# Substitutions in a minibinder against a PqqD family protein

The binder covers two adjoining surfaces of a PqqD family protein from Pseudoalteromonas phenolica: a set of strands with exposed nonpolar side chains and backbone edges, and a largely hydrophobic pocket between helices.

Target sequence: MSDNNITLNSTVSRKDDVLDCNVDNETVLMSMDTGSYISTNKQAAIIWELIEQPKNITDIVKALTLSFNVDTEQCQSDVLSFIANMQKENLVTIQN

Starting binder, 88 residues: EETFIVDVYYDGDDVEVIVYDENGNKLEVASSSKKKDKILFIIKYVEDDGELYYRIAVIEIEKDGYLRIIVKPKPLDKPGKLKRLDFN

This is the structural model for those sequences.
Amino acid sequence: MSDNNITLNSTVSRKDDVLDCNVDNETVLMSMDTGSYISTNKQAAIIWELIEQPKNITDIVKALTLSFNVDTEQCQSDVLSFIANMQKENLVTIQN
Amino acid sequence: EETFIVDVYYDGDDVEVIVYDENGNKLEVASSSKKKDKILFIIKYVEDDGELYYRIAVIEIEKDGYLRIIVKPKPLDKPGKLKRLDFN
Repeated sequence: MSDNNITLNSTVSRKDDVLDCNVDNETVLMSMDTGSYISTNKQAAIIWELIEQPKNITDIVKALTLSFNVDTEQCQSDVLSFIANMQKENLVTIQN
Repeated sequence: EETFIVDVYYDGDDVEVIVYDENGNKLEVASSSKKKDKILFIIKYVEDDGELYYRIAVIEIEKDGYLRIIVKPKPLDKPGKLKRLDFN
């Protein structure tokens, strides 16, 4: 329910209890609330860096399209899906 | 079940973590990081089958400087089997 309420106008923030470190050129994220951990690729790590401070999803998409020459509509779809998955893993909070 | 001795050195957000087993053998620390009062580190080792294995742990720095393990070293899946959230 709440993870389906993510739009391009949503603001994404890292949860305060998420720790991170780099292993073998990938980023490992750990939620202290759930004890779960995941590994992310380099492109996902760029998104994680972009949200070091709260950031609107439109601004995330803009940053990625400026850097990578990707289709904007595809990038929007991919970012929305990725942020929803991060929320599901208790790594971010969403403010609408 | 397993006992580890952990030495932690930090200055601001810079951190060095040194880990020993109960026999005093130094273990490889694959990564460490510090965020405020928490230190995350990952131990890397090769088992008899020749494969790499990882353990992840978290230590908290209390206000009096005392260190407390809040996530005991526990298995982290191999790189090819880690739960992943990748971006295209």

The binder's sheet lies across the target's strands, placing binder L40, I42, Y54 and V58 over target L19, C21, V23, M30 and M32. Its C-terminal tail forms backbone hydrogen bonds with target S39 and N41 and sets binder L85 and F87 against the helices.

All structures and outcomes here are computed predictions, and none is confirmed by experiment. Each variant is built on and compared with the incumbent, the best design so far, and its substitutions carry forward only if it takes that place.

## L40→I/Y54→A/K74→R

For L40→I/Y54→A/K74→R, the predicted binding verdict is strongly unfavorable. In the incumbent, binder L40 rests on target L19, D20 and C21, binder Y54 meets target V23 and D24, and binder K74 lies against target Y37. The variant cannot be placed reliably, so its contacts are unknown. Losing the tyrosine's ring and hydrogen bond is one plausible cause.

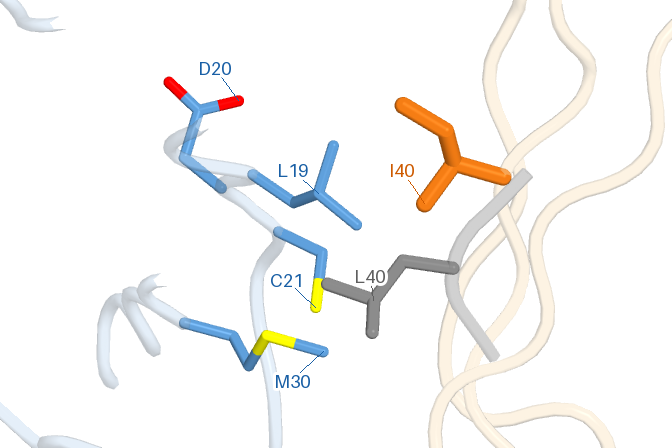
Binder L40→I beside target L19, D20, C21 and M30, with the old side chain gray, the new one orange and target residues blue. Only one of the repeated predictions is pictured each time, with dashes for its possible hydrogen bonds; the description keeps to bonds found in a majority of the models.

## L40→E/K83→R/L85→N

With L40→E/K83→R/L85→N introduced, predicted affinity falls sharply, and no dependable complex emerges. Arginine could preserve the salt bridge from binder K83 to target E89. The likelier problems are the polar replacements for the leucines, which face target L19 and C21 on the strands and target F82 and M86 on a helix.

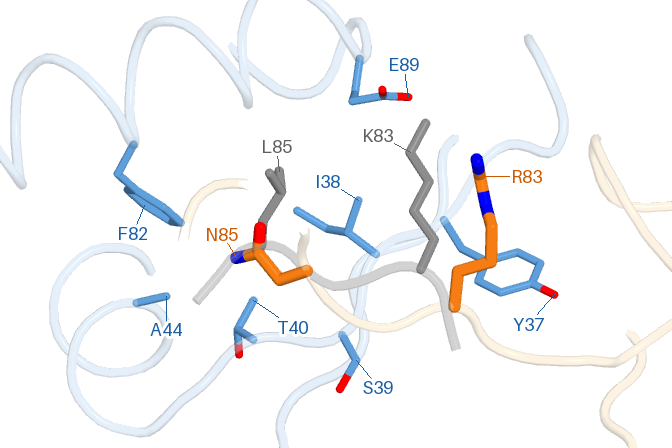
Binder L85→N and K83→R with target S39, F82, E89 and their neighbors.

## A30→V/F87→L

Swapped into the incumbent, A30→V/F87→L leaves predicted binding about the same. Binder V30 makes no lasting contact. Binder L87 keeps the backbone bond to target N41 and still meets target Q43, A44, I47 and D78, but no longer reaches L64, V79 or F82. A partly filled pocket appears tolerable, and the starting design stays.

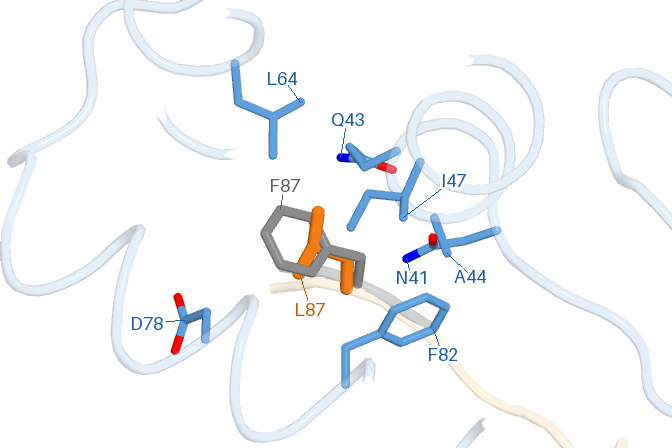
Binder F87→L among target N41, Q43, A44, I47, L64, D78 and F82.

## I56→V/L82→V

The I56→V/L82→V variant's affinity is estimated to be higher than the incumbent's. Binder I56 only grazes target V28, M30 and Y37, whereas V56 settles against Y37. Binder position 82 shifts from target S39 to Y37 and I38, and binder V58 also gains contact with that tyrosine. Shorter side chains may let the binder fit more closely around the ring, though neither substitution is tested alone. Both carry forward.

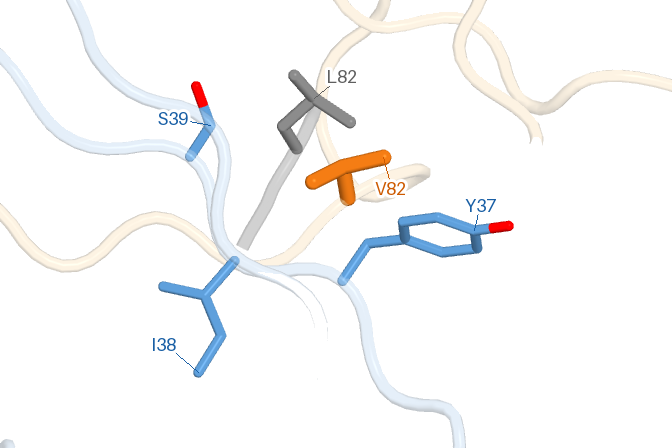
Binder L82→V beside target Y37, I38 and S39.

## I42→M/Y54→R/V56→I

Compared with the incumbent, I42→M/Y54→R/V56→I is judged about equivalent in predicted binding. Binder M42 loses target C21, while binder I56 picks up target C21 and V28. Binder R54 trades the tyrosine's contacts with target V23 and D24 for a salt bridge to target E26, which binder R84 gives up. These exchanges may cancel, and the incumbent stays.

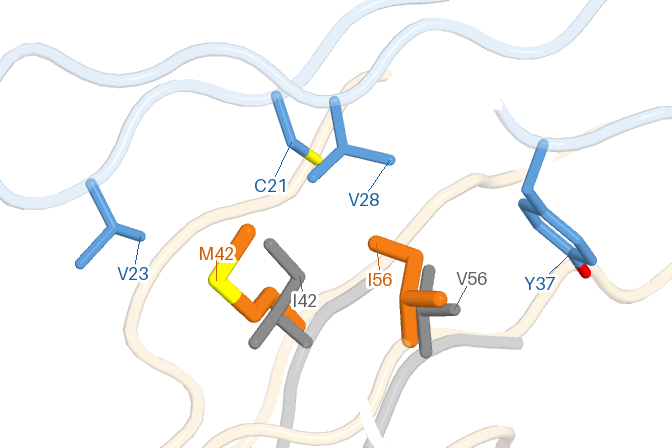
Binder I42→M and V56→I with target C21, V23, V28 and Y37.

## S31→Y/I42→L/D86→N

S31→Y/I42→L/D86→N is expected to leave the binder much less able to bind. Binder Y31 lacks the serine's hydrogen bond to the backbone of target N22, and binder S33 and K35 lose their bonds to the target backbone too. Binder L42 loses target V28, while binder N86 still holds target N41. The bulky tyrosine may pry the binder away from the strand edge.

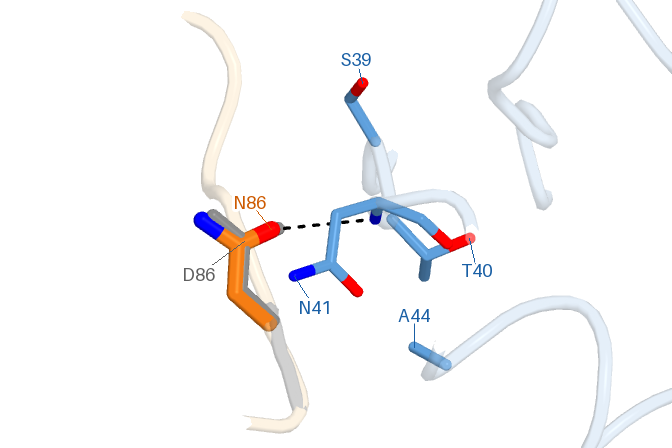
Binder D86→N beside target S39, T40, N41 and A44.

## A30→V/K74→P/N88→H

For A30→V/K74→P/N88→H, the computed binding verdict is strongly unfavorable. Binder V30 gains target V23 and binder H88 brushes target D78, but binder P74 loses the lysine's contact with target Y37. The hydrogen bond from binder Y54 to target D24 also disappears. Since A30→V occurs in an earlier neutral variant, loop distortion by proline is a likelier explanation.

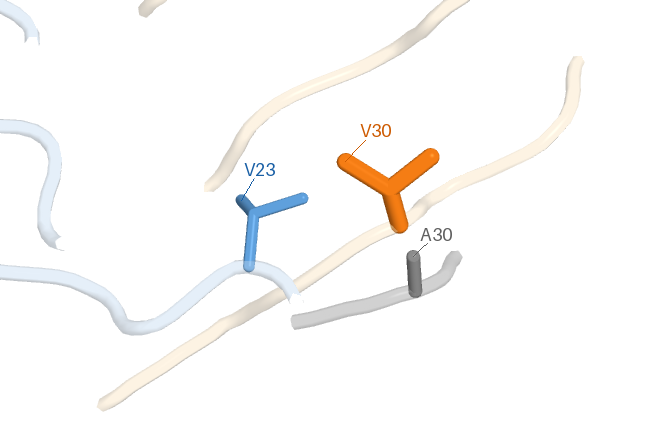
Binder A30→V beside target V23.

## L40→F/I42→V/K74→A

With L40→F/I42→V/K74→A introduced, modelled affinity drops steeply. Binder F40 keeps the leucine's partners and adds target V28 and L29, while binder V42 loses target C21 and V28, retaining V23. Binder A74 still touches target Y37. The larger ring may crowd the sheet just where the neighboring valine leaves a gap, so wider contact need not mean a better fit.

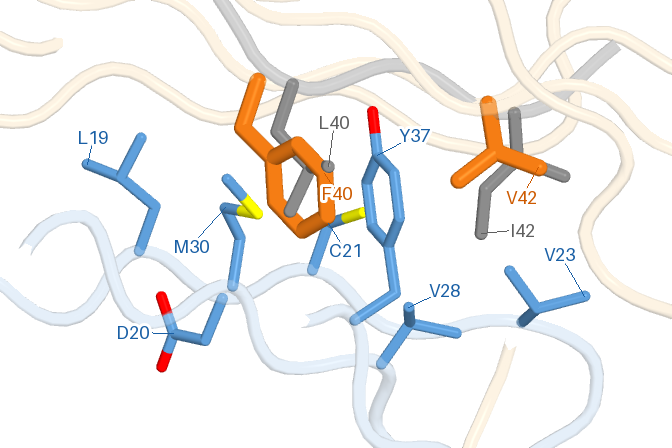
Binder L40→F and I42→V with target L19, D20, C21, V23, V28, M30 and Y37.

## S33→E/L40→K

Placed in the incumbent, S33→E/L40→K severely impairs predicted binding, and the bound arrangement becomes uncertain. Glutamate replaces a serine that bonds to the backbone of target D20, bringing like charges together. Lysine replaces a leucine surrounded by target L19, C21, M30 and Y37, where burying a charge is probably costly. Either could be responsible.

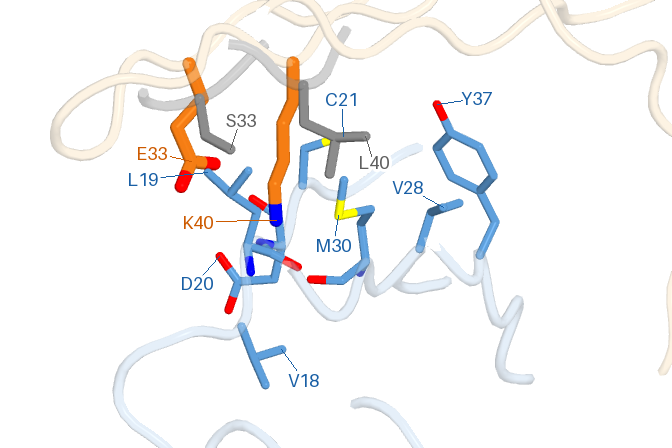
Binder L40→K and S33→E, overlaid on the incumbent's pose, with target L19, D20, C21, M30, Y37 and their neighbors.

## S33→E/I42→L/Y54→H

The S33→E/I42→L/Y54→H variant's affinity is estimated to be lower than the incumbent's. Binder E33 loses the serine's hydrogen bond and sits near the negative charge of target D20. Binder L42 again misses target V28, and binder H54 keeps target V23 without bonding to D24. Each loss may contribute. This milder decline suggests that S33→E alone does not account for the preceding result.

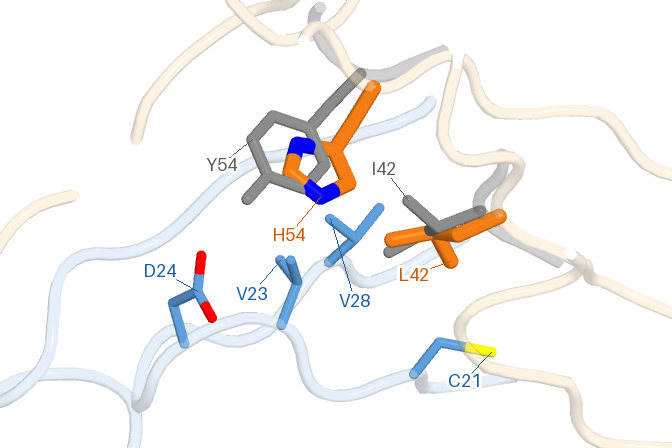
Binder I42→L and Y54→H with target C21, V23, D24 and V28.

## D37→N/D48→E/V58→S

Set against the incumbent, D37→N/D48→E/V58→S is judged better in predicted binding. Binder S58 keeps the valine's contacts with target M30 and Y37, including the backbone hydrogen bond, and adds a side-chain hydrogen bond to Y37. Binder K36 also gains target M32. Binder positions 37 and 48 have no persistent target contact before or after, so the serine hydroxyl is the likeliest contributor, though it is not isolated. All three substitutions carry forward.

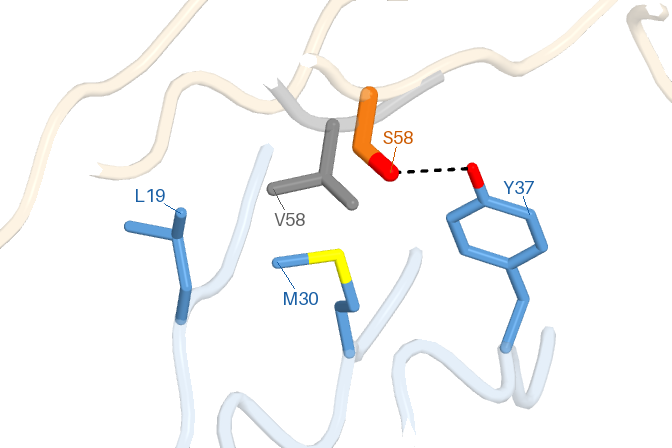
Binder V58→S beside target L19, M30 and Y37.

## K36→L/K38→R/I42→L

K36→L/K38→R/I42→L is predicted to leave the binder far less able to bind. In the incumbent, both binder lysines lie against target M32, and K38 also bonds to its backbone and touches target M30. Their replacements lose these contacts, with binder R38 merely skimming target L19. Binder L42 keeps target C21 but loses V23 and V28. The sheet seems to loosen at both ends of the nonpolar patch.

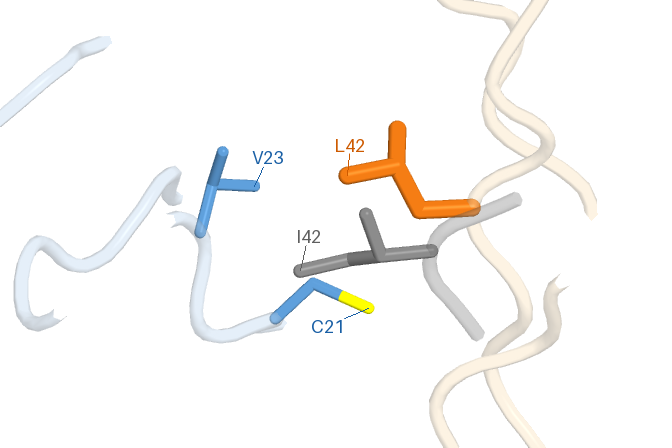
Binder I42→L beside target C21 and V23, with the old binder overlaid on the new pose.

## S58→V/V82→L

For S58→V/V82→L, the predicted binding verdict is strongly unfavorable. Both substitutions restore starting residues. Binder V58 meets target L19, M30 and M32 but loses all contact with Y37, hydrogen bonds included. Binder L82 keeps target Y37 and S39 and adds V28. The result supports the smaller pair of residues without separating their contributions.

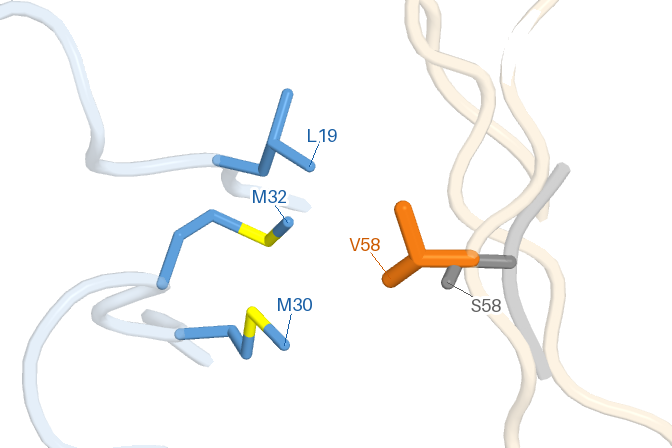
Binder S58→V beside target L19, M30 and M32, with the old binder overlaid on the new pose.

## L76→A/F87→Y

With L76→A/F87→Y introduced, computed affinity falls sharply. Binder position 76 leaves target V28 and bonds through its backbone to target Y37, while binder S58 loses its hydrogen bonds to that residue. Binder Y87 keeps all of the phenylalanine's partners. The cost may come from rearrangement around target Y37, from a hydroxyl in the mostly nonpolar pocket, or from both.

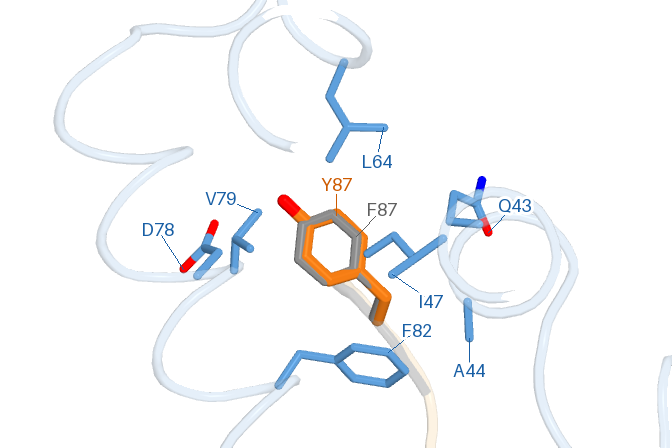
Binder F87→Y among target Q43, A44, I47, L64, D78, V79 and F82.

## R84→T/N88→D

Swapped into the incumbent, R84→T/N88→D impairs predicted binding. Binder R84 forms a salt bridge with target E26 and a hydrogen bond with target S39, whereas the short, neutral threonine only grazes target I38 and S39. Binder position 88 is marginal before and after, so losing the arginine probably matters more.

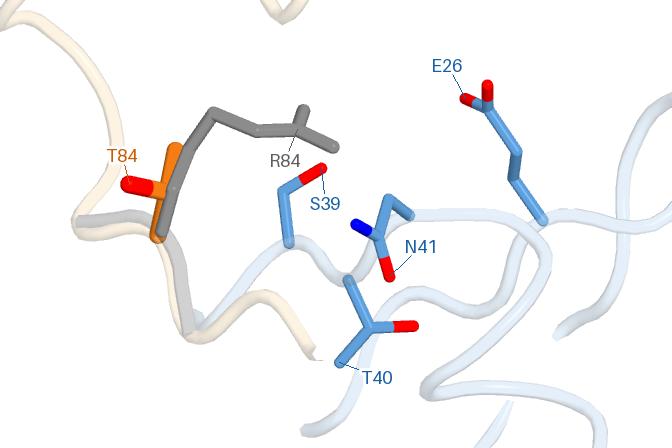
Binder R84→T with target E26, S39, T40 and N41.

## S32→F/K38→Y/R84→N

The S32→F/K38→Y/R84→N variant's affinity is estimated to be far below the incumbent's, and its placement is too uncertain to assign contacts. Asparagine cannot form the salt bridge to target E26, and tyrosine may not reproduce the lysine's hold on target M30 and M32. Binder S32 has only faint contact with target C21, leaving the effect of phenylalanine unclear.

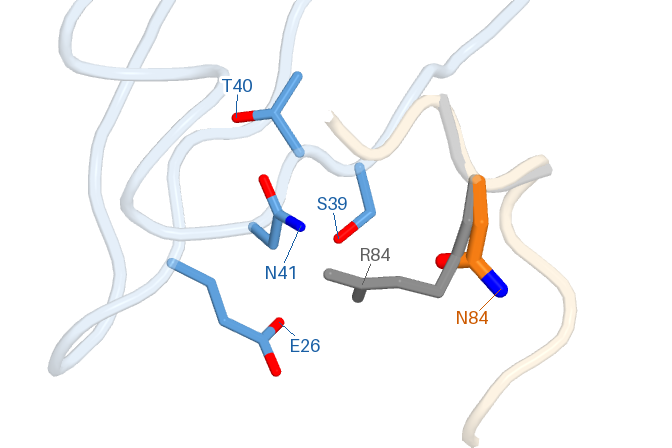
Binder R84→N with target E26, S39, T40 and N41.

## A30→G/I39→A

Compared with the incumbent, A30→G/I39→A is judged far worse in predicted binding. Their own contacts explain little: binder position 30 loses a faint touch on target V23, and binder position 39 still just brushes target L19. Elsewhere, binder K35 and K36 lose target M32, and binder S58 loses target M30. Glycine and alanine favor strands poorly and may weaken the supporting sheet.

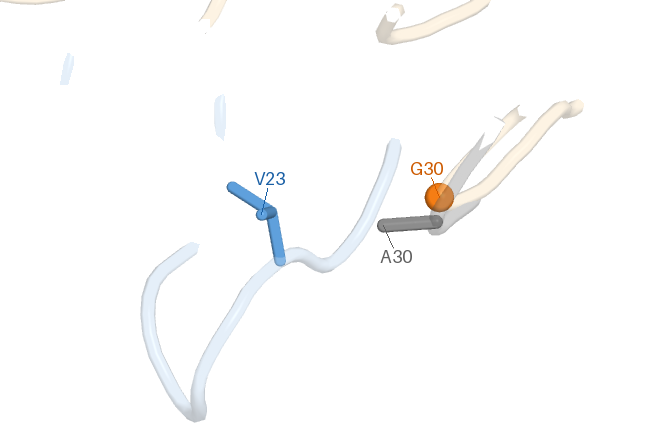
Binder A30→G beside target V23.

## D37→N/D48→E/I56→V/V58→S/L82→V

The best design overall carries D37→N/D48→E/I56→V/V58→S/L82→V. It is predicted to bind far better than the starting design, and its interface is modelled with confidence.

Final sequence: EETFIVDVYYDGDDVEVIVYDENGNKLEVASSSKKKNKILFIIKYVEEDGELYYRVASIEIEKDGYLRIIVKPKPLDKPGKVKRLDFN

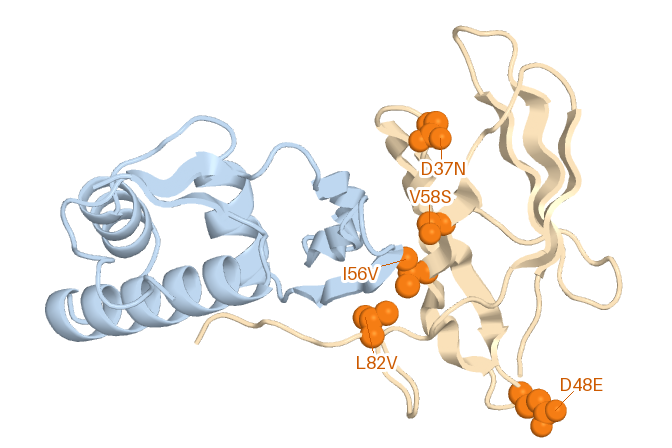
The whole final complex, with the target pale blue, the binder pale orange and side chains that differ from the start as orange spheres.

## What the predictions favor against this target

Over the target's strands, the predictions favor medium-sized nonpolar residues, binder L40 and I42. Every variant that replaces L40 or puts leucine at 42 fares worse, though always alongside other substitutions. Small polar binder S31 and S33 bond to the target's backbone edge, binder Y54 spans target V23 and D24, and binder K35, K36 and K38 lay their long side chains against target M32. Around target Y37, compact residues are favored: valines at binder 56 and 82, and a hydrogen-bonding serine at 58.

In the tail, the favored design keeps its backbone bonds to target S39 and N41, with positive binder K83 and R84 opposite target E89 and E26. Hydrophobic binder L85 and F87 meet the helices, and leucine appears tolerable at 87.

Because no substitution is tested alone, the cautions are inferences. The predictions argue against charged or polar residues at binder 40 and 85, bulk at 31, negative charge at 33, proline at 74, short neutral residues at 84, and trimming the strand residues that support the binding face.